Target, a bacterial HPF/RaiA family ribosome-associated protein: MQLQINTDSSLKVHDSESEQLRRIIDGALGRFEDRITRVELYLSDENALRGGQDDKRCLLEARLEGHDPIAASHLGATVILAVEGAADKMARAIESDIGRRRDLERKPRESR

Starting design, a helical minibinder: MTVQEIYFAFMRALDELAERSGEGDEEADVISREYLRKFLKLKAKGASAAALQAILDELERVVRRAQ

Computed backbone of the complex, before any changes:
């Protein structure tokens, strides 16, 4: 499973923070590593759009072997919180997709 | 808007749809998955910002109706 961290010019990610983000992604998505070929992580500062304290958005895109890509996003008070929230949403989305696929496979050849 | 800005706006619109529809709204879940699939397929094929913006505009109209 490859992880690419993308940032725009207005939001910088230091080396120690980047390593922490990798640990968060590995912790949340590691159980799917046989299915995920690549994860792209994007960060945005939405201060002007949202206001208030939750102004960091993380967007995750997962490329799955033999599947359409899945994406999730989360708005948080910090980069870490935004990434944690997006990773959790991604994990749930992947689990839901696996469940839908299993249901279709368990009902093949039904005469309809 | 750039493709990346459109992508963020698109994901914000999906989050808004989920918030307005509430947990367990199966129709909204289907709509969200179909819009996301369409968007990501076009993006992967290198679709223009204008083409991706059109999908975002459609989704934003759906979100406004979800009240």
């Amino acid at each position: 499973m490859q992880l690419q961290i993308n940032t725009d010019s207005s939001l910088k990610v230091h080396d120690s923070e980047s390593e922490q983000l990798r640990r968060i992604i590995d912790g949340a998505l590691g159980r799917f590593e046989d299915r995920i070929t690549r994860v792209e992580l994007y960060l945005s500062d939405e201060n002007a759009l949202r206001g208030g304290q939750d102004d960091k958005r993380c967007l995750l895109e997962a490329r799955l072997e033999g599947h359409d890509p899945i994406a999730a996003s989360h708005l948080g008070a910090t980069v870490i919180l935004a990434v944690e929230g997006a990773a959790d949403k991604m994990a749930r989305a992947i689990e839901s997709d696996i469940g839908r696929r299993r249901d279709l496979e368990r009902k093949p050849r039904e005469s309809r | 808007m750039t493709v990346q800005e459109i992508y963020f706006a698109f994901m914000r619109a999906l989050d808004e749809l989920a918030e307005r529809s509430g947990e367990g709204d199966e129709e909204a879940d289907v709509i969200s998955r179909e819009y996301l699939r369409k968007f990501l397929k076009l993006k992967a094929k290198g679709a223009s910002a204008a083409a991706l913006q059109a999908i975002l505009d459609e989704l934003e109209r759906v979100v406004r109706r979800a009240q």

The site is a face of the target's β-sheet, including Y42, R57, L59, E61, A71 and S73, bordered by loop residues E46, D68 and P69. The binder meets it with its first two helices. All structures and outcomes here are computed predictions, with no affinity measurements behind them.

Every change is made in the binder, and each step is compared with the current lead, initially the starting design.

## Step 1

Binder R12 forms a salt bridge with target E46, and L40 rests on target P69 and I70. What follows from R to P at position 12 and L to R at position 40?

The modelled interface deteriorates sharply, and no reliable pose emerges. Proline probably disrupts the first helix, while arginine brings charge to a nonpolar contact. Either could be responsible.

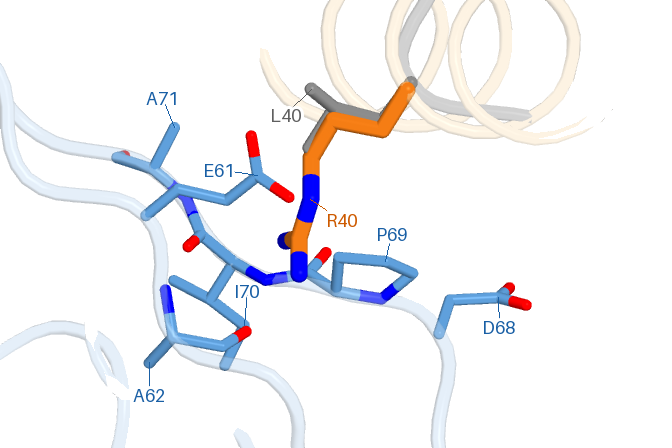
L to R at position 40, overlaid on the lead's pose near target P69 and I70, with the old side chain gray, the new one orange and target residues blue. In every panel, a dashed line is a polar contact in that particular model; only those that persist from model to model count as bonds in the text.

## Step 2

Binder R33 lies against the like-charged target R100, and L36 touches target A71. How does the design fare with R to P at position 33 and L to F at position 36?

It suffers a large deterioration in the model. F36 still touches A71, while P33 has no lasting target contact. Proline removes a possible repulsion but likely distorts the second helix.

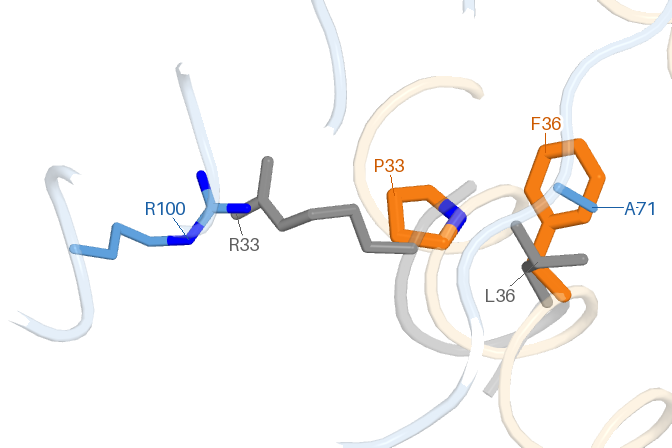
R to P at position 33 and L to F at position 36, with target A71 and R100.

## Step 3

Binder L36 contacts target A71, and K43 pairs with target E61. What about L to I at position 36 with K to E at position 43?

The modelled interface deteriorates badly, leaving the binder's placement uncertain. The charge reversal is the likelier cause, since it would set two acids together.

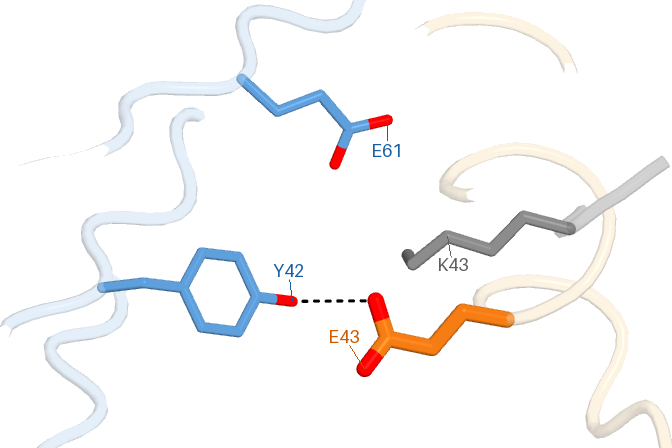
K to E at position 43, with target Y42 and E61.

## Step 4

Binder M11 spans target L59, A71, A72 and S73, while R12 pairs with target E46 close to R57. What comes of M to S at position 11 and R to E at position 12?

A steep deterioration is predicted. S11 touches L59 and hydrogen-bonds to S73 but misses both alanines. E12 pairs with R57, yet now sits near the acidic E46. The binder's salt bridges to target D68 and E61 also vanish. The new polar contacts apparently cannot offset these losses.

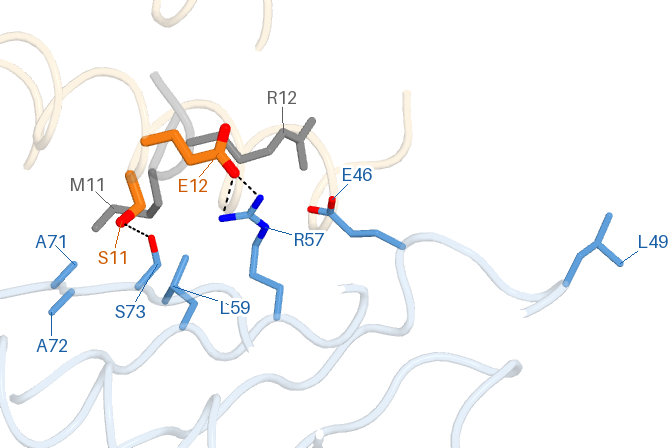
M to S at position 11 and R to E at position 12, with target E46, R57, L59 and A71 to S73.

## Step 5

Binder L36 sits on target A71, and A44 has no regular partner. What happens with L to Q at position 36 and A to E at position 44?

The modelled interface improves, and this design becomes the current lead. Q36 keeps the A71 contact and adds a hydrogen bond to its backbone, while E44 forms a salt bridge with target R63. Both plausibly help by adding polar partners without sacrificing packing, though their shares cannot be separated.

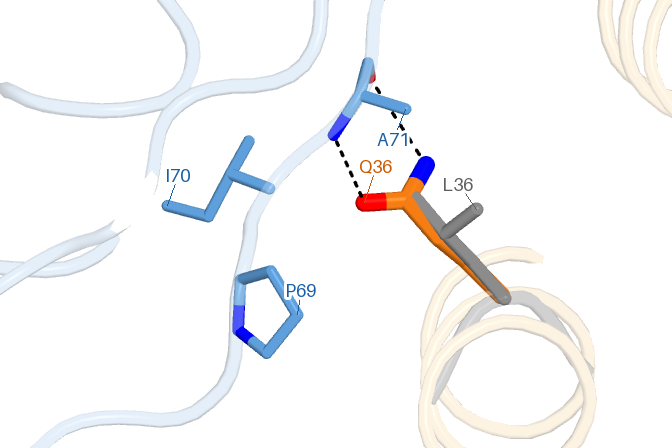
L to Q at position 36, with target P69, I70 and A71.

## Step 6

Binder Y7 touches target L59 and A71 and hydrogen-bonds to E61; D29 makes no consistent contact. Where do Y to S at position 7 and D to Q at position 29 take the design?

The modelled interface deteriorates greatly. S7 only grazes L59 and E61, Q29 finds no partner, and binder D15 loses its hydrogen bond to target S73. Serine retains a hydroxyl but probably lacks the reach to use it.

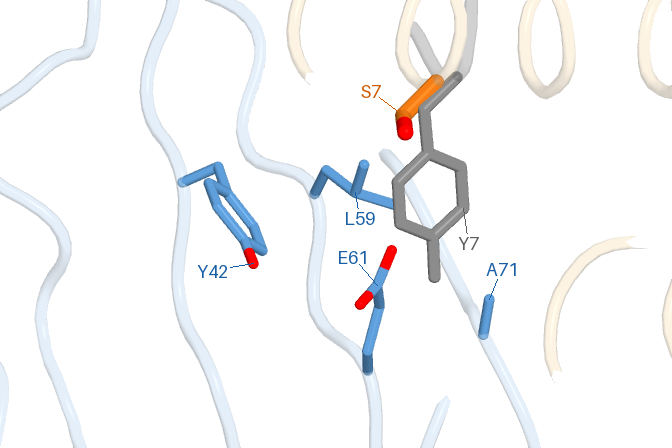
Y to S at position 7, with target Y42, L59, E61 and A71.

## Step 7

Binder M11 covers target L59 and A71 to S73, and K43 pairs with target E61. What is the effect of M to L at position 11 and K to P at position 43?

The deterioration is severe, with no dependable pose predicted. Proline removes the charge and likely strains the helix, so this says little about leucine itself.

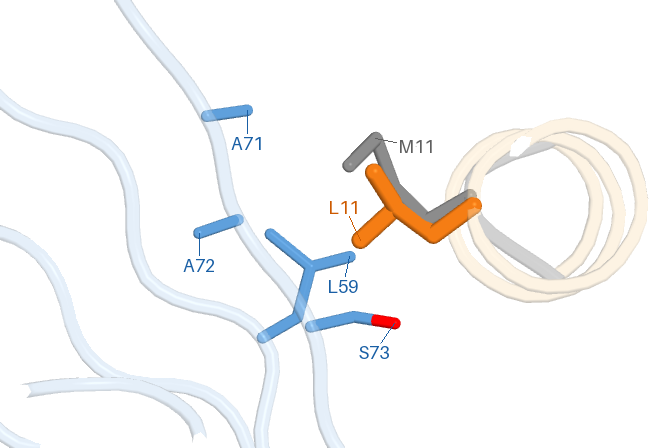
M to L at position 11, overlaid on the lead's pose near target L59 and A71 to S73.

## Step 8

Binder Q4 leans on target Y42, while E19 has no stable target contact. What do Q to M at position 4 and E to R at position 19 bring?

They improve the modelled interface, and the current lead now carries both. M4 also touches Y42, R19 gains no partner, and binder Y7 loses contact with target A71. Nonpolar methionine may suit the aromatic ring better, but the contacts do not explain the gain, and R19 could contribute indirectly.

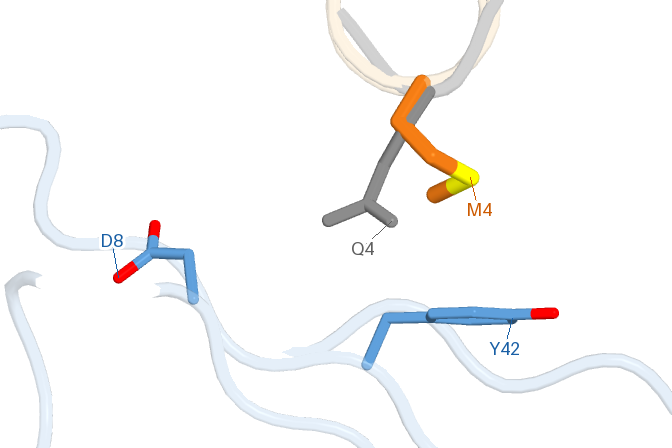
Q to M at position 4, with target D8 and Y42.

## Step 9

Binder Y7 touches target L59 and hydrogen-bonds to E61, while F8 contacts target Y42, L43, S44, R57 and L59. How do Y to F at position 7 and F to Y at position 8 play out?

The modelled interface deteriorates heavily. F7 touches L59 and A71 but cannot hydrogen-bond to E61, and Y8 loses Y42 and L43. Moving the hydroxyl between rings seems to remove it from a useful place and add it where it hinders packing.

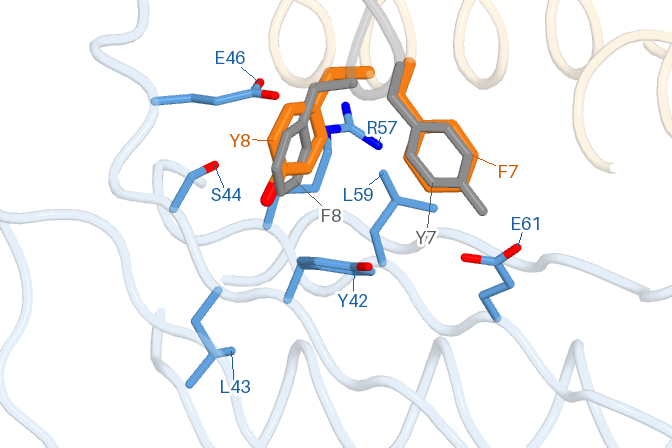
Y to F at position 7 and F to Y at position 8, with target Y42 to S44, R57, L59 and E61.

## Step 10

Binder M4 meets target Y42, and M11 spans target L59 and A71 to S73. What results from M to Y at position 4 and M to S at position 11?

A large deterioration appears in the model. Y4 keeps Y42, adds target T7 and D8, and hydrogen-bonds to the backbone of N6, D8 and L43. S11 retains only L59. Extra contacts at the edge apparently cannot replace central packing.

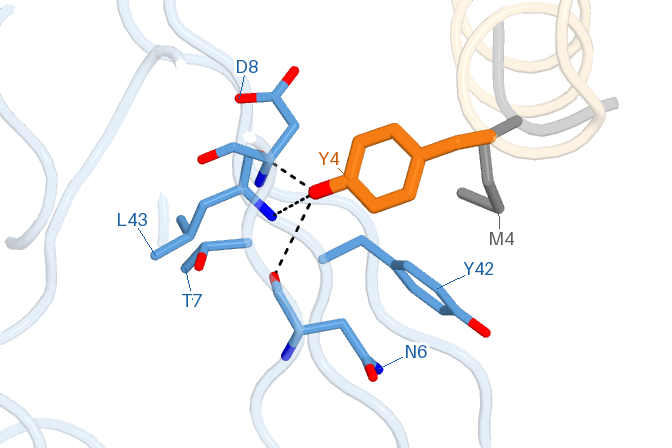
M to Y at position 4, with target N6 to D8, Y42 and L43.

## Step 11

Binder M4 rests on target Y42, and Y7 engages target L59 and E61. What about M to F at position 4 and Y to T at position 7?

The modelled interface deteriorates steeply. F4 touches target T7, D8 and Y42, while the threonine keeps just L59. Losing the E61 hydrogen bond is a likely cost, and the bond from binder D15 to target S73 goes too.

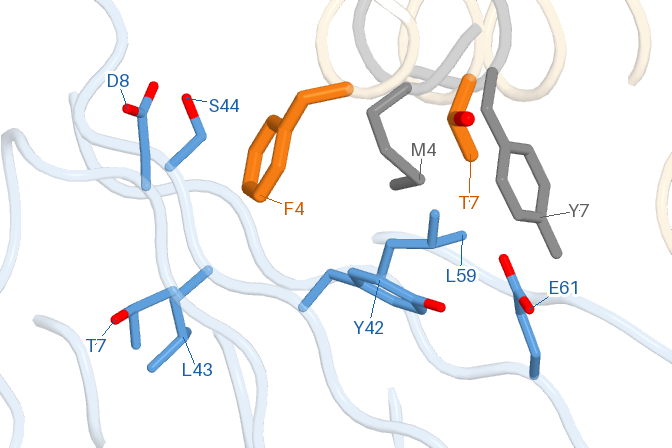
M to F at position 4 and Y to T at position 7, with target T7, D8, Y42, L59 and E61.

## Step 12

Binder M4 contacts target Y42, and K41 pairs with target D68. What follows from M to Y at position 4 and K to R at position 41?

The modelled interface deteriorates, though less drastically than in the previous step. R41 keeps the salt bridge, and Y4 touches target D8 and Y42 and hydrogen-bonds to the L43 backbone. The contacts offer no clear explanation for the decline.

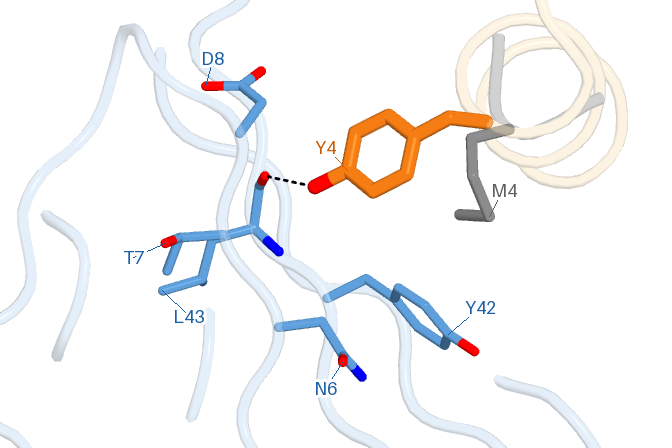
M to Y at position 4, with target N6 to D8, Y42 and L43.

## Step 13

Binder M4 lies on target Y42, while Y7 links target L59 and E61. How does M to Y at position 4 fare alongside Y to S at position 7?

The pair causes a major deterioration of the modelled interface. Y4 spreads over target N6 to D8, Y42 and L43, but S7 scarcely reaches L59 or E61. Since step 12 shares Y4 and declines less, the serine probably adds much of the damage.

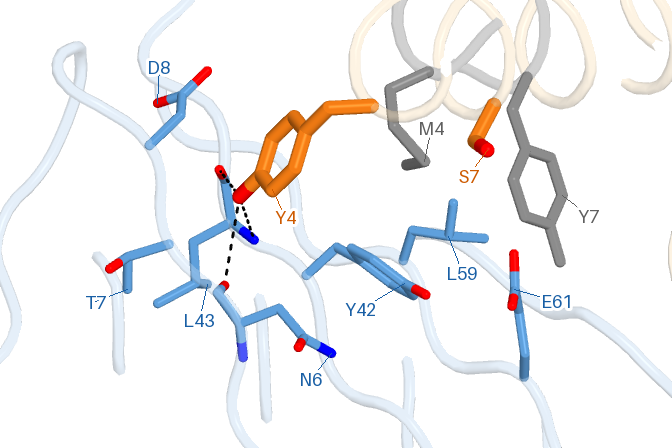
M to Y at position 4 and Y to S at position 7, with target N6 to D8, Y42, L43, L59 and E61.

## Step 14

Binder M11 covers target L59 and A71 to S73, whereas A54, in the third helix, has no regular target contact. What comes of M to S at position 11 and A to R at position 54?

The modelled interface deteriorates sharply. S11 holds only L59, and R54 finds no partner. Lost packing at position 11 is the natural explanation, although R54 might affect the binder's own fold.

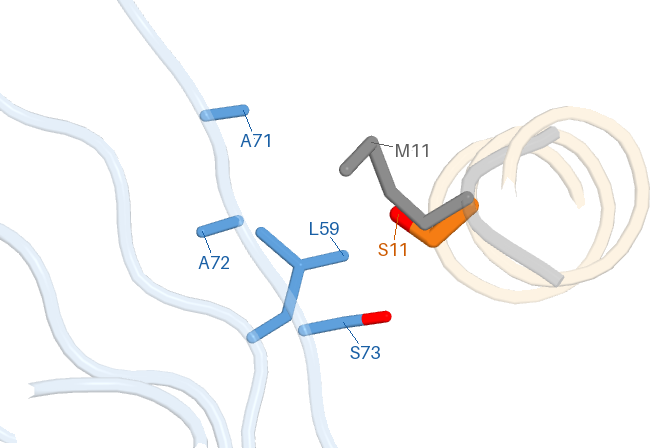
M to S at position 11, with target L59 and A71 to S73.

## Step 15

Binder M4 touches target Y42, and F8 lies among target Y42 to S44, R57 and L59. What happens with M to Y at position 4 and F to L at position 8?

The model shows a large deterioration. Y4 touches only Y42, L8 keeps just R57 and L59, and binder D15 loses its bonds to target R57 and S73. Leucine seems unable to cover the surface that the flat ring does.

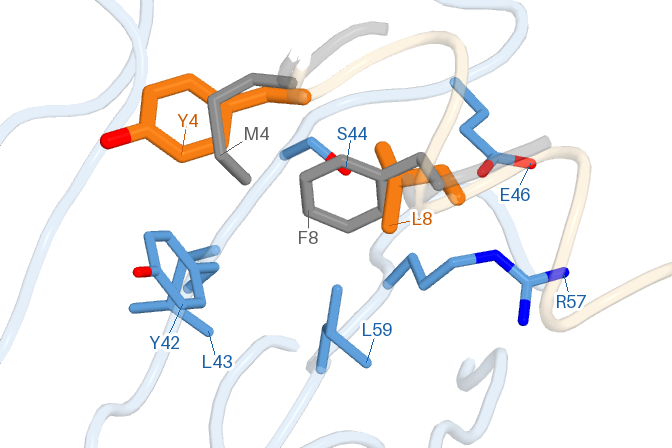
M to Y at position 4 and F to L at position 8, with target Y42 to S44, R57 and L59.

## Step 16

Binder R33 neighbors target R100, and L40 sits on target P69 and I70. What do R to Q at position 33 and L to F at position 40 do?

The modelled interface deteriorates greatly. Q33 leaves R100, while F40 contacts target L59, E61, P69 and A71. Binder Y7 and D15 lose their hydrogen bonds to target E61 and S73. The larger ring may crowd Y7 and shift the first helix.

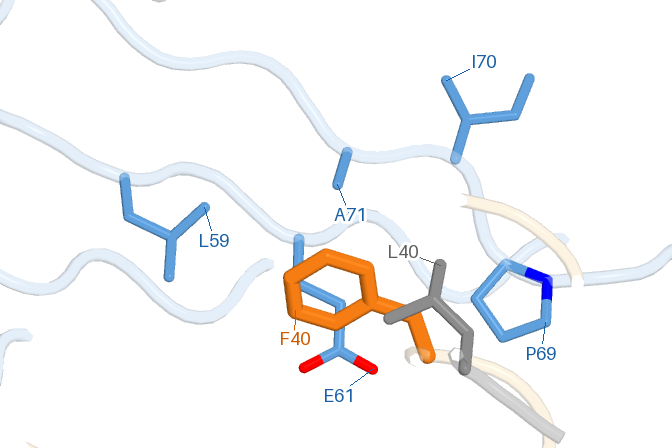
L to F at position 40, with target L59, E61 and P69 to A71.

## Step 17

Binder M4 meets target Y42, and M11 reaches across target L59 and A71 to S73. Where do M to Q at position 4 and M to N at position 11 leave the design?

Its modelled interface deteriorates badly. Q4 restores the starting residue and still touches Y42. N11 keeps L59 and S73 but loses both alanines, again suggesting that a short polar side chain suits this patch poorly.

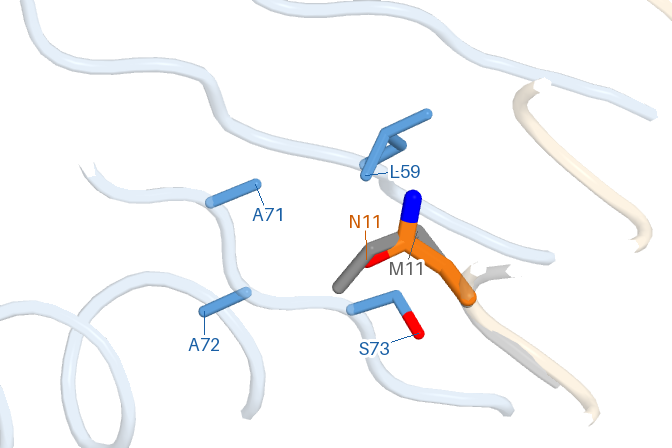
M to N at position 11, with target L59 and A71 to S73.

## Step 18

Binder Y7 touches target L59 and hydrogen-bonds to E61, and R33 lies against target R100. What is the effect of Y to L at position 7 and R to D at position 33?

A severe deterioration is predicted. L7 contacts target Y42 and L59 but offers E61 no hydrogen bond, which probably matters. D33 forms no lasting contact with R100 despite their opposite charges.

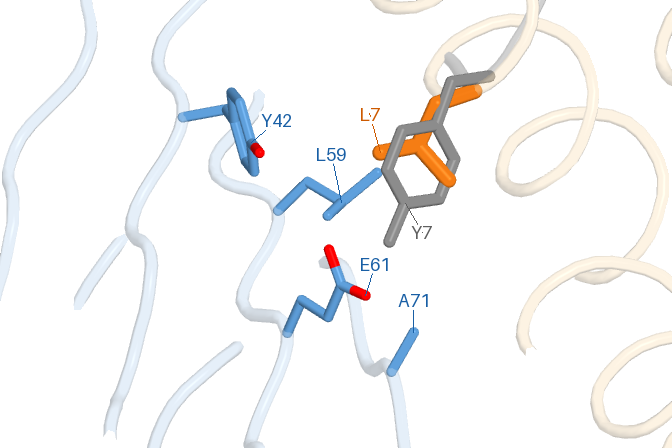
Y to L at position 7, with target Y42, L59, E61 and A71.

## Step 19

Binder M11 spans target L59 and A71 to S73, while D15 pairs with target R57 and hydrogen-bonds to S73. What results from M to N at position 11 and D to T at position 15?

The modelled interface deteriorates steeply, and no trustworthy pose is found. Removing nonpolar packing and a salt bridge on adjacent helical turns probably leaves too little to anchor the helix.

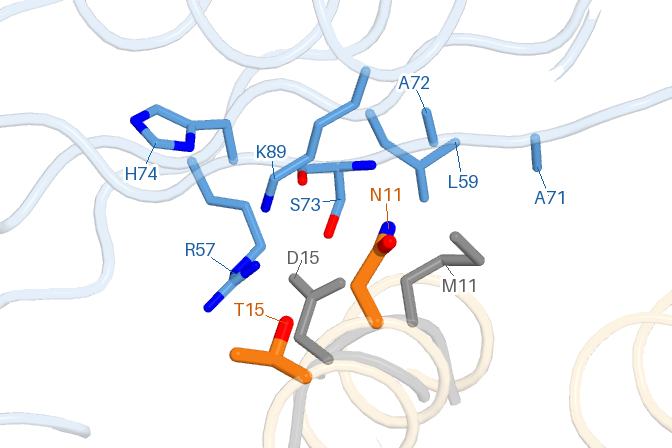
M to N at position 11 and D to T at position 15, overlaid on the lead's pose near target R57, L59 and A71 to S73.

## What the predictions favor

The best design comes from step 8 and carries M4, R19, Q36 and E44. Its modelled interface is confidently placed and greatly improved over the start.

Final design: MTVMEIYFAFMRALDELARRSGEGDEEADVISREYQRKFLKLKEKGASAAALQAILDELERVVRRAQ

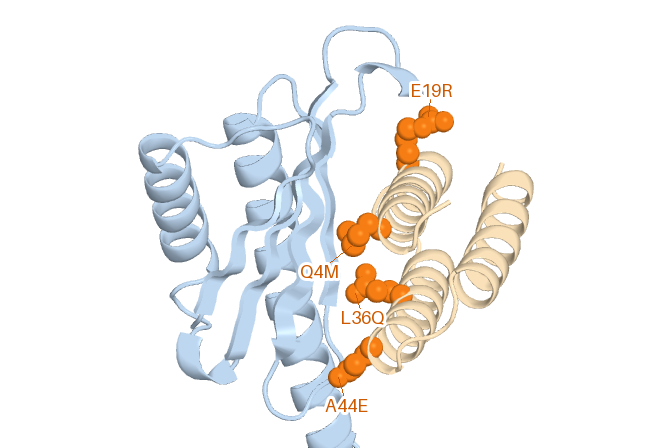
The whole final complex, target pale blue and binder pale orange, with side chains that differ from the start as orange spheres.

Because changes come in pairs, preferences at single positions are inferences. The predictions favor three large binder side chains around target L59: tyrosine at position 7, reaching target E61 with its hydroxyl; phenylalanine at 8, covering target Y42 to S44; and long, nonpolar methionine at 11, spanning target A71 to S73. At the edges, they favor methionine at 4 against target Y42 and leucine at 40 on target P69 and I70.

Around this core, the favored design matches charges: binder R12 to target E46, D15 to R57, K41 to D68, K43 to E61 and E44 to R63. Binder Q36 adds a hydrogen bond to the backbone of target A71.

The predictions disfavor proline in the contacting helices, short polar residues at 7 or 11, loss of the hydroxyl at 7, and charge reversals at 12 or 43. Aromatic rings at 4 or 40 can add contacts, but no design carrying one improves the modelled interface.